# Side-chain replacements in a nanobody against a clostridial cytoskeletal protein

Target, a polymer-forming cytoskeletal protein from Clostridium sp. (possibly a single domain): MENKSDMKISGSGSISSGVYNDIKISGSGGILGDVDCNDIKISGSASCKGEIKANNLKVSGSSSFYKDVEVKEFLKIM

Starting nanobody, numbered sequentially rather than by an antibody scheme: QVQLVESGGGLVQPGGSLRLSCAASGSLSGFSITGWYRQAPGEQRESVASMLSRTASAYADSVKGRFTISRDNAKNTVALQMNSLKPEDTAVYYCHAYRYEDGRGYHYWGQGTQVTVSS

Structure prediction before any mutation:
């Protein structure tokens, strides 16, 4: 409620819809629904099925995005 | 190797519109991410809009609702429709493309096109 969680996913784990602090996804994990977060880094071959709202987004690898992303500060493709 | 060439920049009054186009020397179908960045004098280069897949786009908050990125596979181009232009949109706009192949990421940049929004 008052504190946002950091989330780190590697391998095949998943993140549910919600509000988070920082998100890091690598390997083949994914986001199952809409997320609102501060910083998010997505690499590897992750699957992002929901809309993403973030301050900063960093992307590399071959991850899939199925819905739009809103970035408040910057998007970086590494 | 691929070359990216931007076009469509120019001088426009506030509230006006411009459409930028980015042509690639090879097929864009091999590029997983394409997008537009901009840099104003004395500022750091910033992302404006990107296509993160065939269906997903990302926009900087400052341009959301005013700019639309699109990709034309038949013409092998990426376009940026810029509406309701403001003086703060004045910058050099750069086309960017990213291809992931054989475990490597490859980045390609155009030379830029000037957009000036001024009375």
């Amino acid at each position: 409620m008052e504190n946002k969680s950091d989330m780190k996913i590697s391998g095949s784990g998943s993140i549910s819809s919600g509000v988070y602090n920082d998100i890091k996804i690598s390997g083949s994990g994914g986001i199952l629904g809409d997320v609102d977060c501060n910083d998010i880094k997505i690499s590897g071959s992750a699957s992002c099925k929901g809309e993403i709202k973030a301050n900063n987004l960093k992307v590399s690898g071959s991850s899939s995005f199925y819905k739009d992303v809103e970035v408040k500060e910057f998007l970086k493709i590494m | 190797q691929v070359q990216l060439v931007e076009s469509g920049g120019g001088l426009v009054q506030p509230g006006g519109s411009l459409r930028l186009s980015c042509a690639a020397s090879g097929s864009l179908s091999g590029f997983s991410i394409t997008g537009w960045y901009r840099q104003a004098p004395g500022e750091q280069r910033e992302s404006v809009a990107s296509m993160l897949s065939r269906t997903a786009s990302a926009y900087a908050d400052s341009v959301k609702g005013r700019f639309t990125i699109s990709r034309d596979n038949a013409k092998n181009t990426v376009a940026l429709q810029m509406n309701s232009l403001k003086p703060e949109d004045t910058a050099v706009y750069y086309c960017h493309a990213y291809r992931y192949e054989d475990g490597r990421g490859y980045h390609y940049w155009g030379q830029g096109t000037q957009v000036t929004v001024s009375s």

All structures and binding effects described here were predicted by computation, not measured.

## 1. Position 50

The CDR2 replacement p.Ser50Thr was predicted to improve binding over the starting nanobody, and this design became the current lead. Both serine and threonine only grazed target Leu75, so the contacts did not explain the gain.

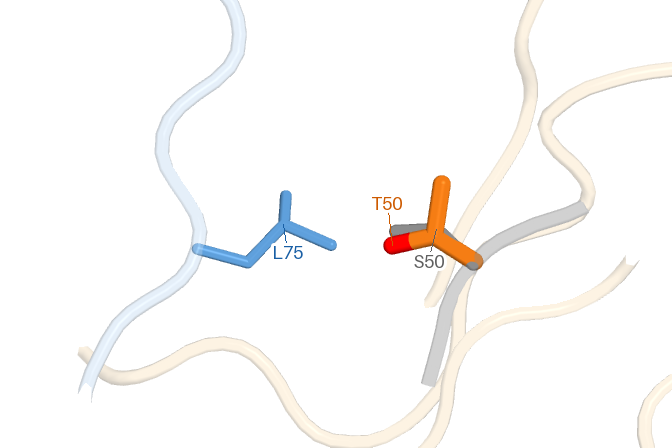
Replacement p.Ser50Thr beside target Leu75, with the old side chain gray, the new one orange and target residues blue. Throughout, dashed lines are the polar contacts of just the one model drawn; some don't hold up in repeat predictions, and the text doesn't count them.

## 2. Positions 33 and 100

Together, p.Ile33Val and p.Tyr100Gly were predicted to impair binding greatly. In the current lead, CDR1 Ile33 rested against target Ile77, and CDR3 Tyr100 against target Gly61 and Ser62. Both replacements removed packing surface, a plausible cost, but the variant had no reliable pose to confirm it.

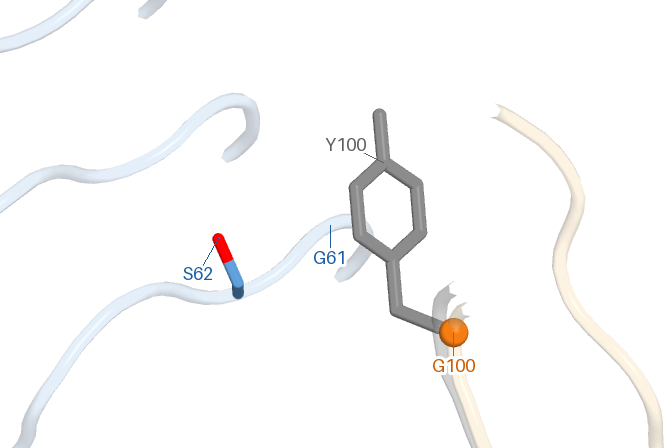
Replacement p.Tyr100Gly near target Gly61 and Ser62, superimposed on the earlier design's pose.

## 3. Positions 52 and 59

Combining p.Leu52Met with p.Tyr59Phe in CDR2 was predicted to impair binding severely. Leu52 had made hydrophobic contact with target Phe65 and Val69, while Tyr59 only brushed target Val69 and Val71. Flexible methionine may have fitted less snugly, or the tyrosine hydroxyl may have mattered; the pose was too uncertain to tell.

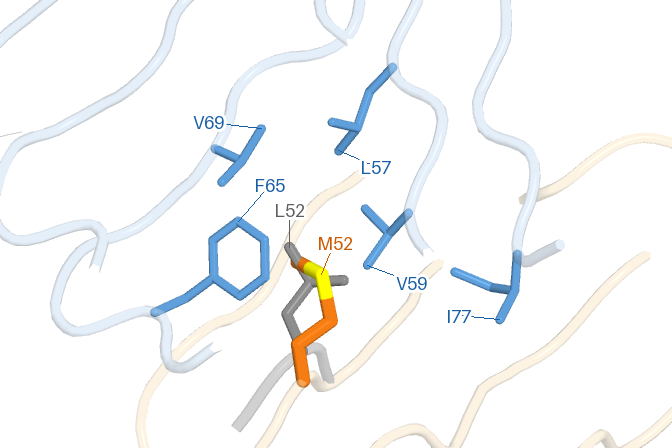
Replacement p.Leu52Met near target Phe65 and Val69, overlaid on the earlier design's pose.

## 4. Positions 100 and 107

The CDR3 pair p.Tyr100Gly and p.His107Asp was predicted to impair binding sharply. His107 had lain against target Ile77 and hydrogen-bonded to the backbone of target Met78. A carboxylate would probably suit that hydrophobic neighbor poorly, and glycine again removed the Tyr100 ring, but no dependable pose emerged.

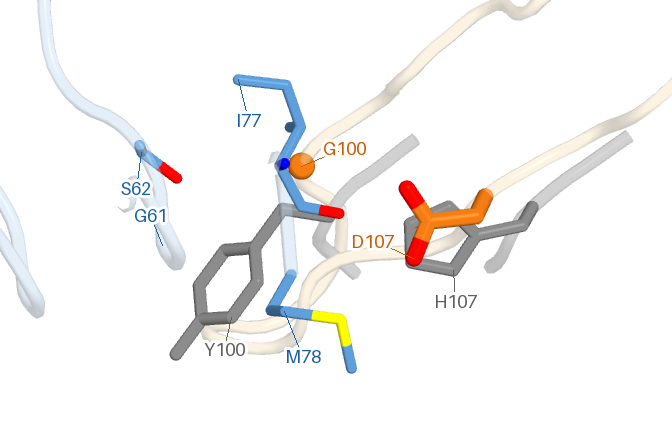
Replacements p.Tyr100Gly and p.His107Asp with target Gly61, Ser62, Ile77 and Met78.

## 5. Positions 56 and 100

A design carrying p.Ala56Ser and p.Tyr100Phe was predicted to impair binding. One replacement added a hydroxyl where CDR2 Ala56 met target Phe65 and Lys67; the other removed one from the ring beside target Gly61 and Ser62. Either shift in polarity could have been responsible, and the variant could not be placed reliably.

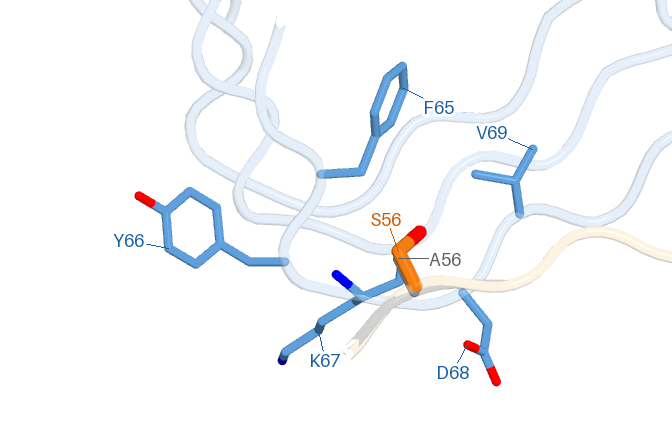
Replacement p.Ala56Ser near target Phe65 and Lys67, superimposed on the earlier design's pose.

## 6. Positions 55 and 98

Introducing p.Thr55Tyr and p.Tyr98Val was predicted to improve binding, and both were carried forward. In CDR2, Thr55 had hardly reached the target, whereas Tyr55 packed against target Tyr66. In CDR3, Val98 kept the contact with target Ile77 but gave up the tyrosine's hydrogen bond to the target Gly61 backbone.

Nanobody Ala56 also gained contact with target Tyr66, and nanobody Tyr59 regained backbone hydrogen bonds to target Val69 and Val71, although Tyr100 left target Ser62. A better-seated CDR2 may have outweighed the losses, but neither replacement could be credited alone.

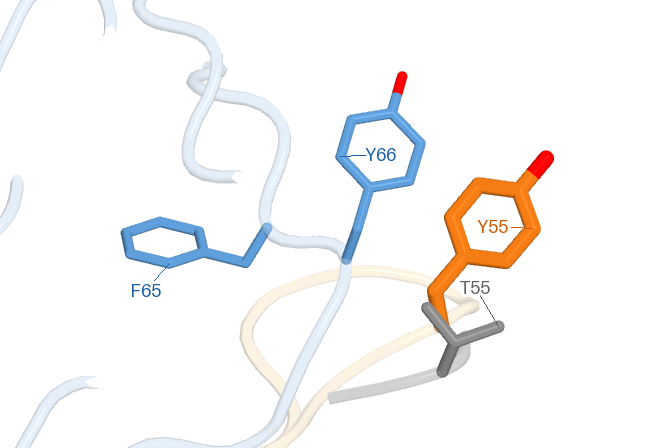
Replacement p.Thr55Tyr beside target Phe65 and Tyr66.

## 7. Position 33

On its own, p.Ile33Phe was predicted to improve binding, giving the next lead. Isoleucine had packed only against target Ile77, while phenylalanine also covered target Val59 and Ser60. The broad, nonpolar ring probably buried more of this largely hydrophobic patch.

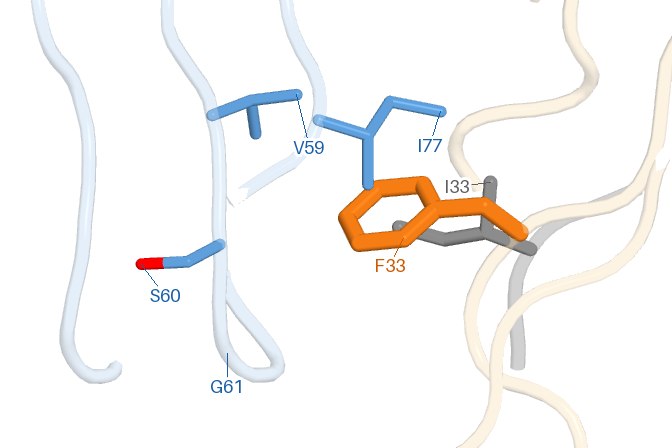
Replacement p.Ile33Phe with target Val59, Ser60 and Ile77.

## 8. Positions 50 and 57

The replacements p.Thr50Asn and p.Ser57Gln were predicted to impair binding markedly. Asn50 pressed a polar amide against target Ile77, which threonine had only skimmed. Gln57 kept the backbone pairing with target Val69 but lost the hydrogen bond from its backbone to target Asp68. Nanobody Tyr59 also lost its backbone bonds to target Val69 and Val71, and Ala56 left target Tyr66, suggesting that the larger side chains unsettled CDR2.

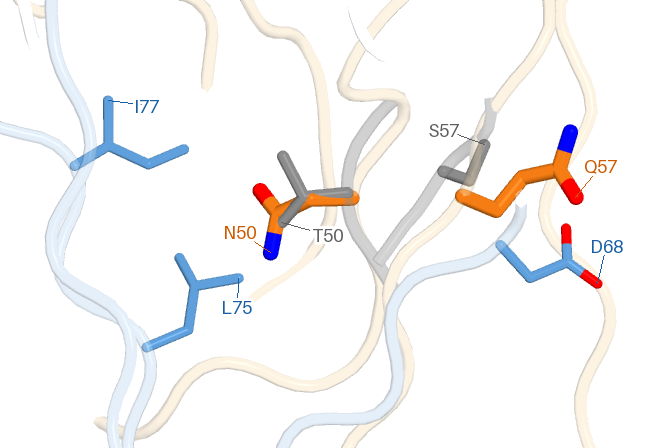
Replacements p.Ser57Gln and p.Thr50Asn with target Asp68, Leu75 and Ile77.

## 9. Position 105

With p.Gly105Ala, the design was predicted to improve binding and became the current lead. Contact with target Met78 stayed marginal and offered no explanation. Alanine allows fewer backbone conformations than glycine, so it may have steadied CDR3.

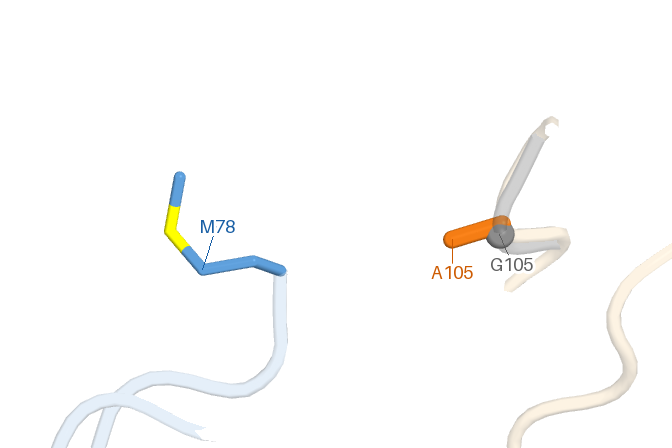
Replacement p.Gly105Ala near target Met78.

## 10. Position 53

The single replacement p.Ser53Arg was predicted to impair binding heavily. Ser53 in CDR2 had hydrogen-bonded to the backbone of target Phe65. A long, charged arginine probably could not reproduce that close approach, though the variant gave no trustworthy pose.

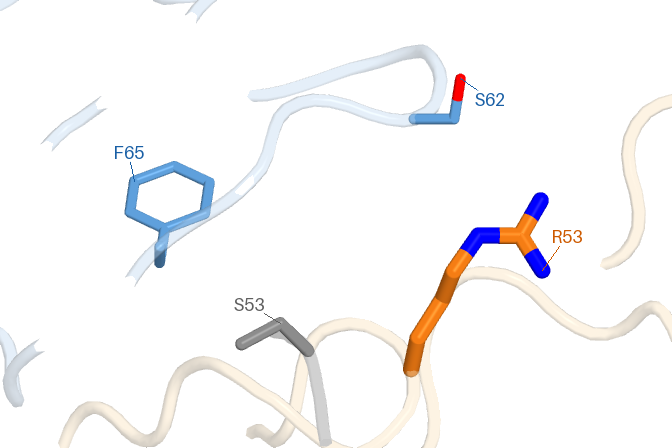
Replacement p.Ser53Arg near target Ser62 and Phe65, overlaid on the earlier design's pose.

## 11. Positions 33 and 55

Pairing p.Phe33Val with p.Tyr55Phe was predicted to impair binding substantially. Val33 kept target Ile77 but no longer reached target Val59 or Ser60. Phe55 still lay against target Tyr66, while nanobody Tyr59 lost its packing with target Asp68. The shrunken contact at position 33 was a likely cause, consistent with design 7, although the missing hydroxyl at 55 could have contributed.

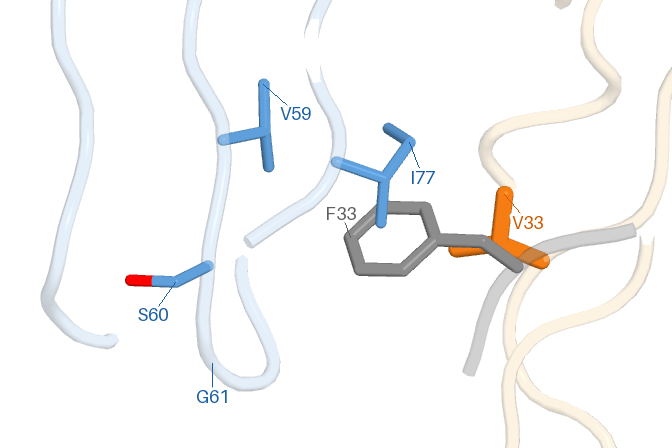
Replacement p.Phe33Val with target Val59, Ser60 and Ile77.

## 12. Positions 50 and 55

Making p.Thr50Ser and p.Tyr55Arg together was predicted to impair binding greatly. The first undid the gain of design 1 at a position that scarcely met the target. The second exchanged the ring against target Tyr66 for a flexible, charged chain. Both may have counted, but the binding arrangement was uncertain.

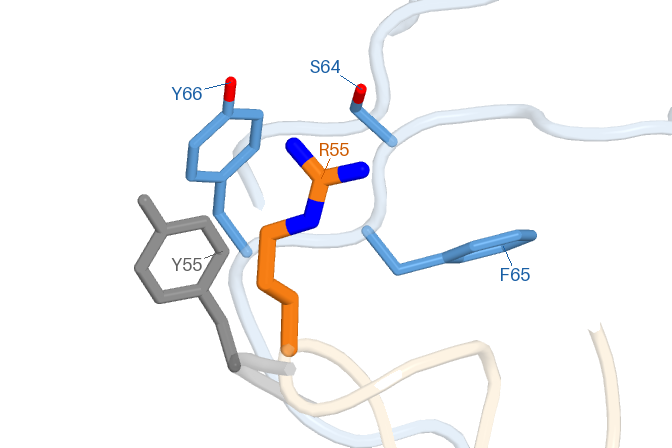
Replacement p.Tyr55Arg near target Phe65 and Tyr66, superimposed on the earlier design's pose.

## 13. Positions 59 and 100

The combination of p.Tyr59Ile and p.Tyr100Ile was predicted to impair binding strongly. Ile59 preserved the backbone bonds to target Val69 and Val71 but lost the packing against target Asp68. Tyr100 had by now spanned target Ser60, Gly61 and Met78, whereas Ile100 only grazed Gly61. Nanobody Phe33 also left target Ser60. New hydrogen bonds from nanobody Tyr37 and His107 to the target backbone apparently did not make up for the lost packing.

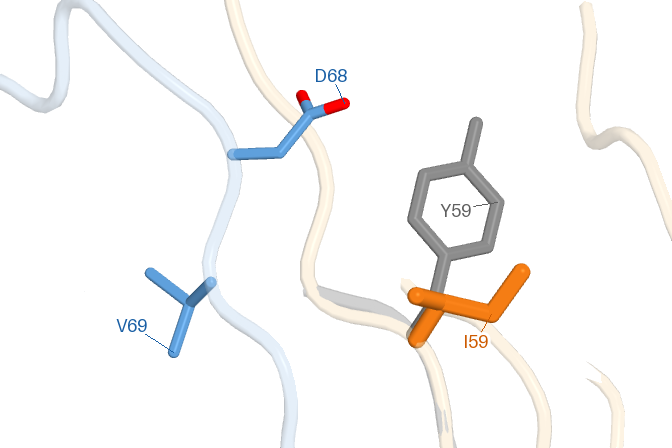
Replacement p.Tyr59Ile beside target Asp68 and Val69.

## 14. Position 57

By itself, p.Ser57Tyr was predicted to impair binding severely. Tyr57 kept the bonds from its backbone to target Asp68 and Val69 and added packing against Asp68. However, nanobody Tyr59 lost its own contact with that aspartate, and Phe33 lost target Ser60. As with glutamine in design 8, extra bulk here seemed to disturb contacts elsewhere.

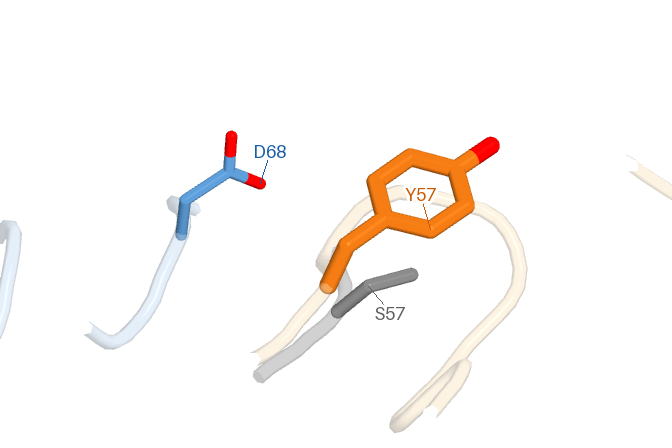
Replacement p.Ser57Tyr beside target Asp68.

## 15. Positions 59 and 100

Two arginines, p.Tyr59Arg and p.Tyr100Arg, were predicted to impair binding markedly. Arg59 formed a salt bridge with target Asp68 and kept its backbone pairing. Arg100 traded packing against target Met78 for hydrogen bonds to the backbones of target Gly61 and Met78. Meanwhile, nanobody Lys64 came close to the like-charged target Lys53, and Phe33 lost target Ser60. The new polar bonds may not have repaid the lost packing and the cost of stripping water from charged groups.

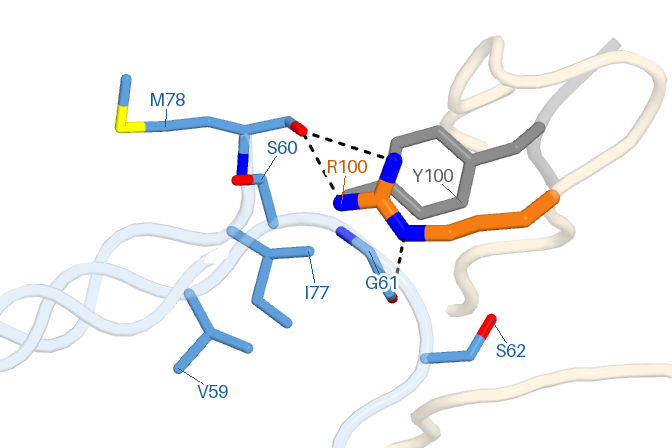
Replacement p.Tyr100Arg with target Ser60, Gly61 and Met78.

## 16. Positions 33 and 56

The design with p.Phe33Tyr and p.Ala56Val was predicted to impair binding sharply. Tyr33 lost target Ser60 but hydrogen-bonded to the backbones of target Gly61 and Ser63, and nanobody Ser32 and Tyr100 also gained bonds to that loop. Val56 added contact with target Val69, yet nanobody Tyr55 left target Tyr66, and Ser57 lost its bonds to target Asp68 and Val69. Valine may have crowded CDR2, though the pairing left the cause open.

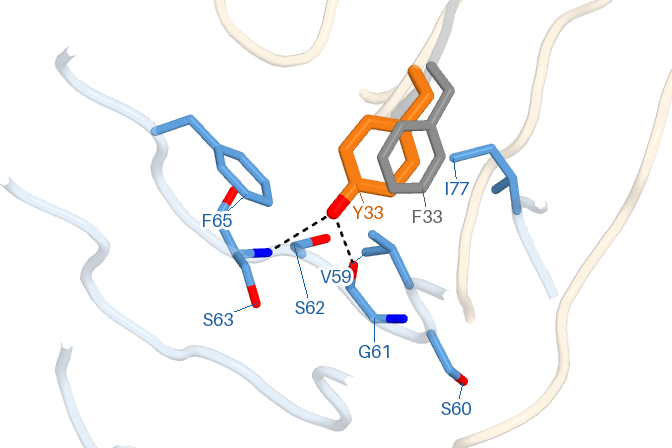
Replacement p.Phe33Tyr with target Val59, Gly61, Ser63 and Ile77.

## 17. Positions 57 and 102

Jointly, p.Ser57Ala and p.Asp102Asn were predicted to improve binding, and both entered the current lead. Ala57 retained the bonds to target Asp68 and Val69, which used its backbone and needed no hydroxyl. Nanobody Ser53 gained packing against target Phe65. Neither Asp102 nor Asn102 in CDR3 contacted the target consistently, so the benefit could not be assigned to either replacement.

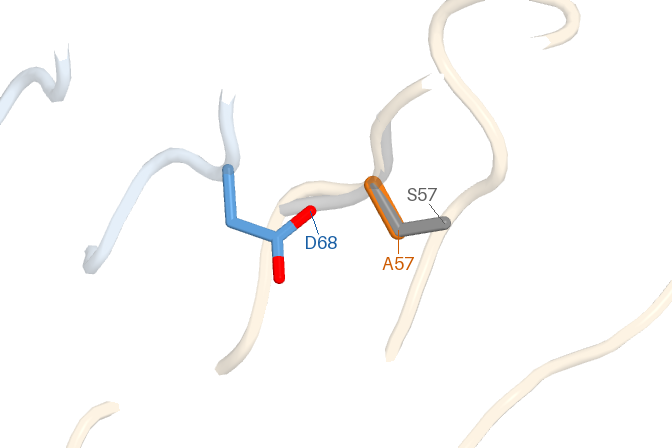
Replacement p.Ser57Ala beside target Asp68.

## 18. Position 56

Tested alone, p.Ala56Val was predicted to impair binding greatly. Valine added target Tyr66 to alanine's contacts with target Phe65 and Lys67, and nanobody Ser32 gained a bond to the target Gly61 backbone. But nanobody Ser53 lost its packing with Phe65, Tyr55 left Tyr66, and Ala57 lost its bond to target Asp68. This echoed design 16 and suggested that a branched side chain displaced its neighbors.

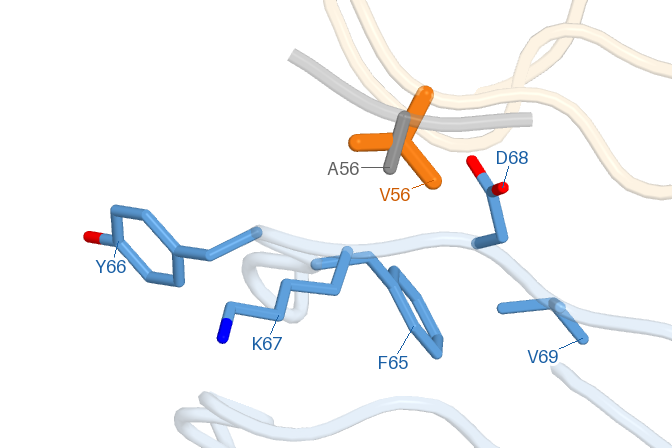
Replacement p.Ala56Val with target Phe65, Tyr66 and Lys67.

## 19. Positions 57 and 100

The pair p.Ala57Ser and p.Tyr100Val was predicted to impair binding substantially. Ser57 kept the same backbone bonds as alanine. Tyr100 had packed against target Ser60, Gly61 and Met78 and hydrogen-bonded to the backbones of the last two, while Val100 made no lasting contact. Nanobody Phe33 and Ser53 also lost packing, although Lys64 gained some against target Glu70. Losing the tyrosine seemed the likelier cause, since earlier leads had tolerated Ser57.

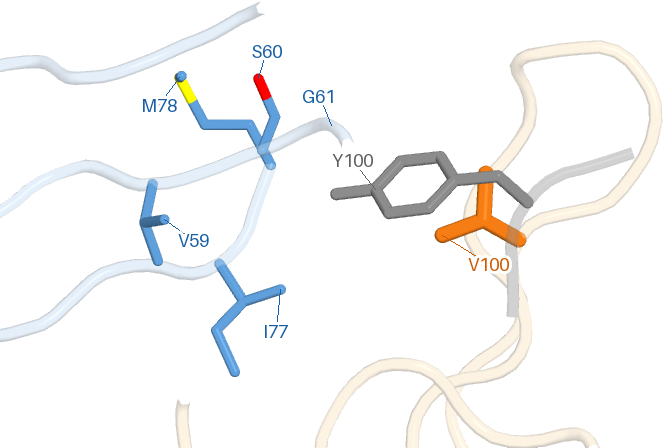
Replacement p.Tyr100Val with target Ser60, Gly61 and Met78.

## The final nanobody

Design 17 was the best overall, carrying p.Ile33Phe, p.Ser50Thr, p.Thr55Tyr, p.Ser57Ala, p.Tyr98Val, p.Asp102Asn and p.Gly105Ala. It was predicted to bind far better than the starting nanobody, and its interface was modelled with confidence.

Final sequence: QVQLVESGGGLVQPGGSLRLSCAASGSLSGFSFTGWYRQAPGEQRESVATMLSRYAAAYADSVKGRFTISRDNAKNTVALQMNSLKPEDTAVYYCHAVRYENGRAYHYWGQGTQVTVSS

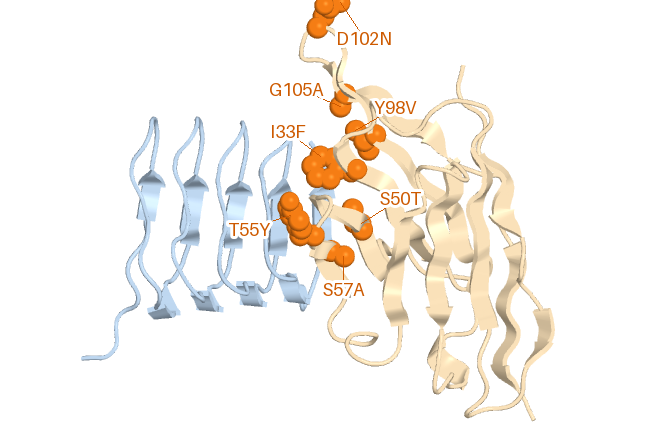
The final complex, with the target pale blue, the nanobody pale orange and side chains that differ from the start shown as orange spheres.

## What the predictions favor against this target

The predictions favored backbone pairing along the target's Val69–Val71 strand, supplied by nanobody positions 57, 59 and 61. Around it, they favored small side chains: serine at 53 and alanine at 56 and 57. Leu52 covered target Phe65 and Val69, while tyrosines at 55 and 59 lay against target Tyr66 and Asp68.

A second patch centered on target Ile77, contacted by nanobody Phe33, Val98 and His107. Phenylalanine suited position 33, apparently by reaching target Val59 and Ser60 too. Tyr100 offered both a ring and a hydroxyl near target Ser60, Gly61 and Met78. Every design that replaced it fared worse, though each also carried another replacement. Thr50 and Ala105 were favored despite minimal contact.

The clearest things to avoid were arginine at 53, valine at 56 and tyrosine at 57. Paired replacements also argued against shrinking position 33 or putting arginine in place of the interface tyrosines. An added hydrogen bond or salt bridge was a poor guide to predicted binding when existing contacts were lost in exchange.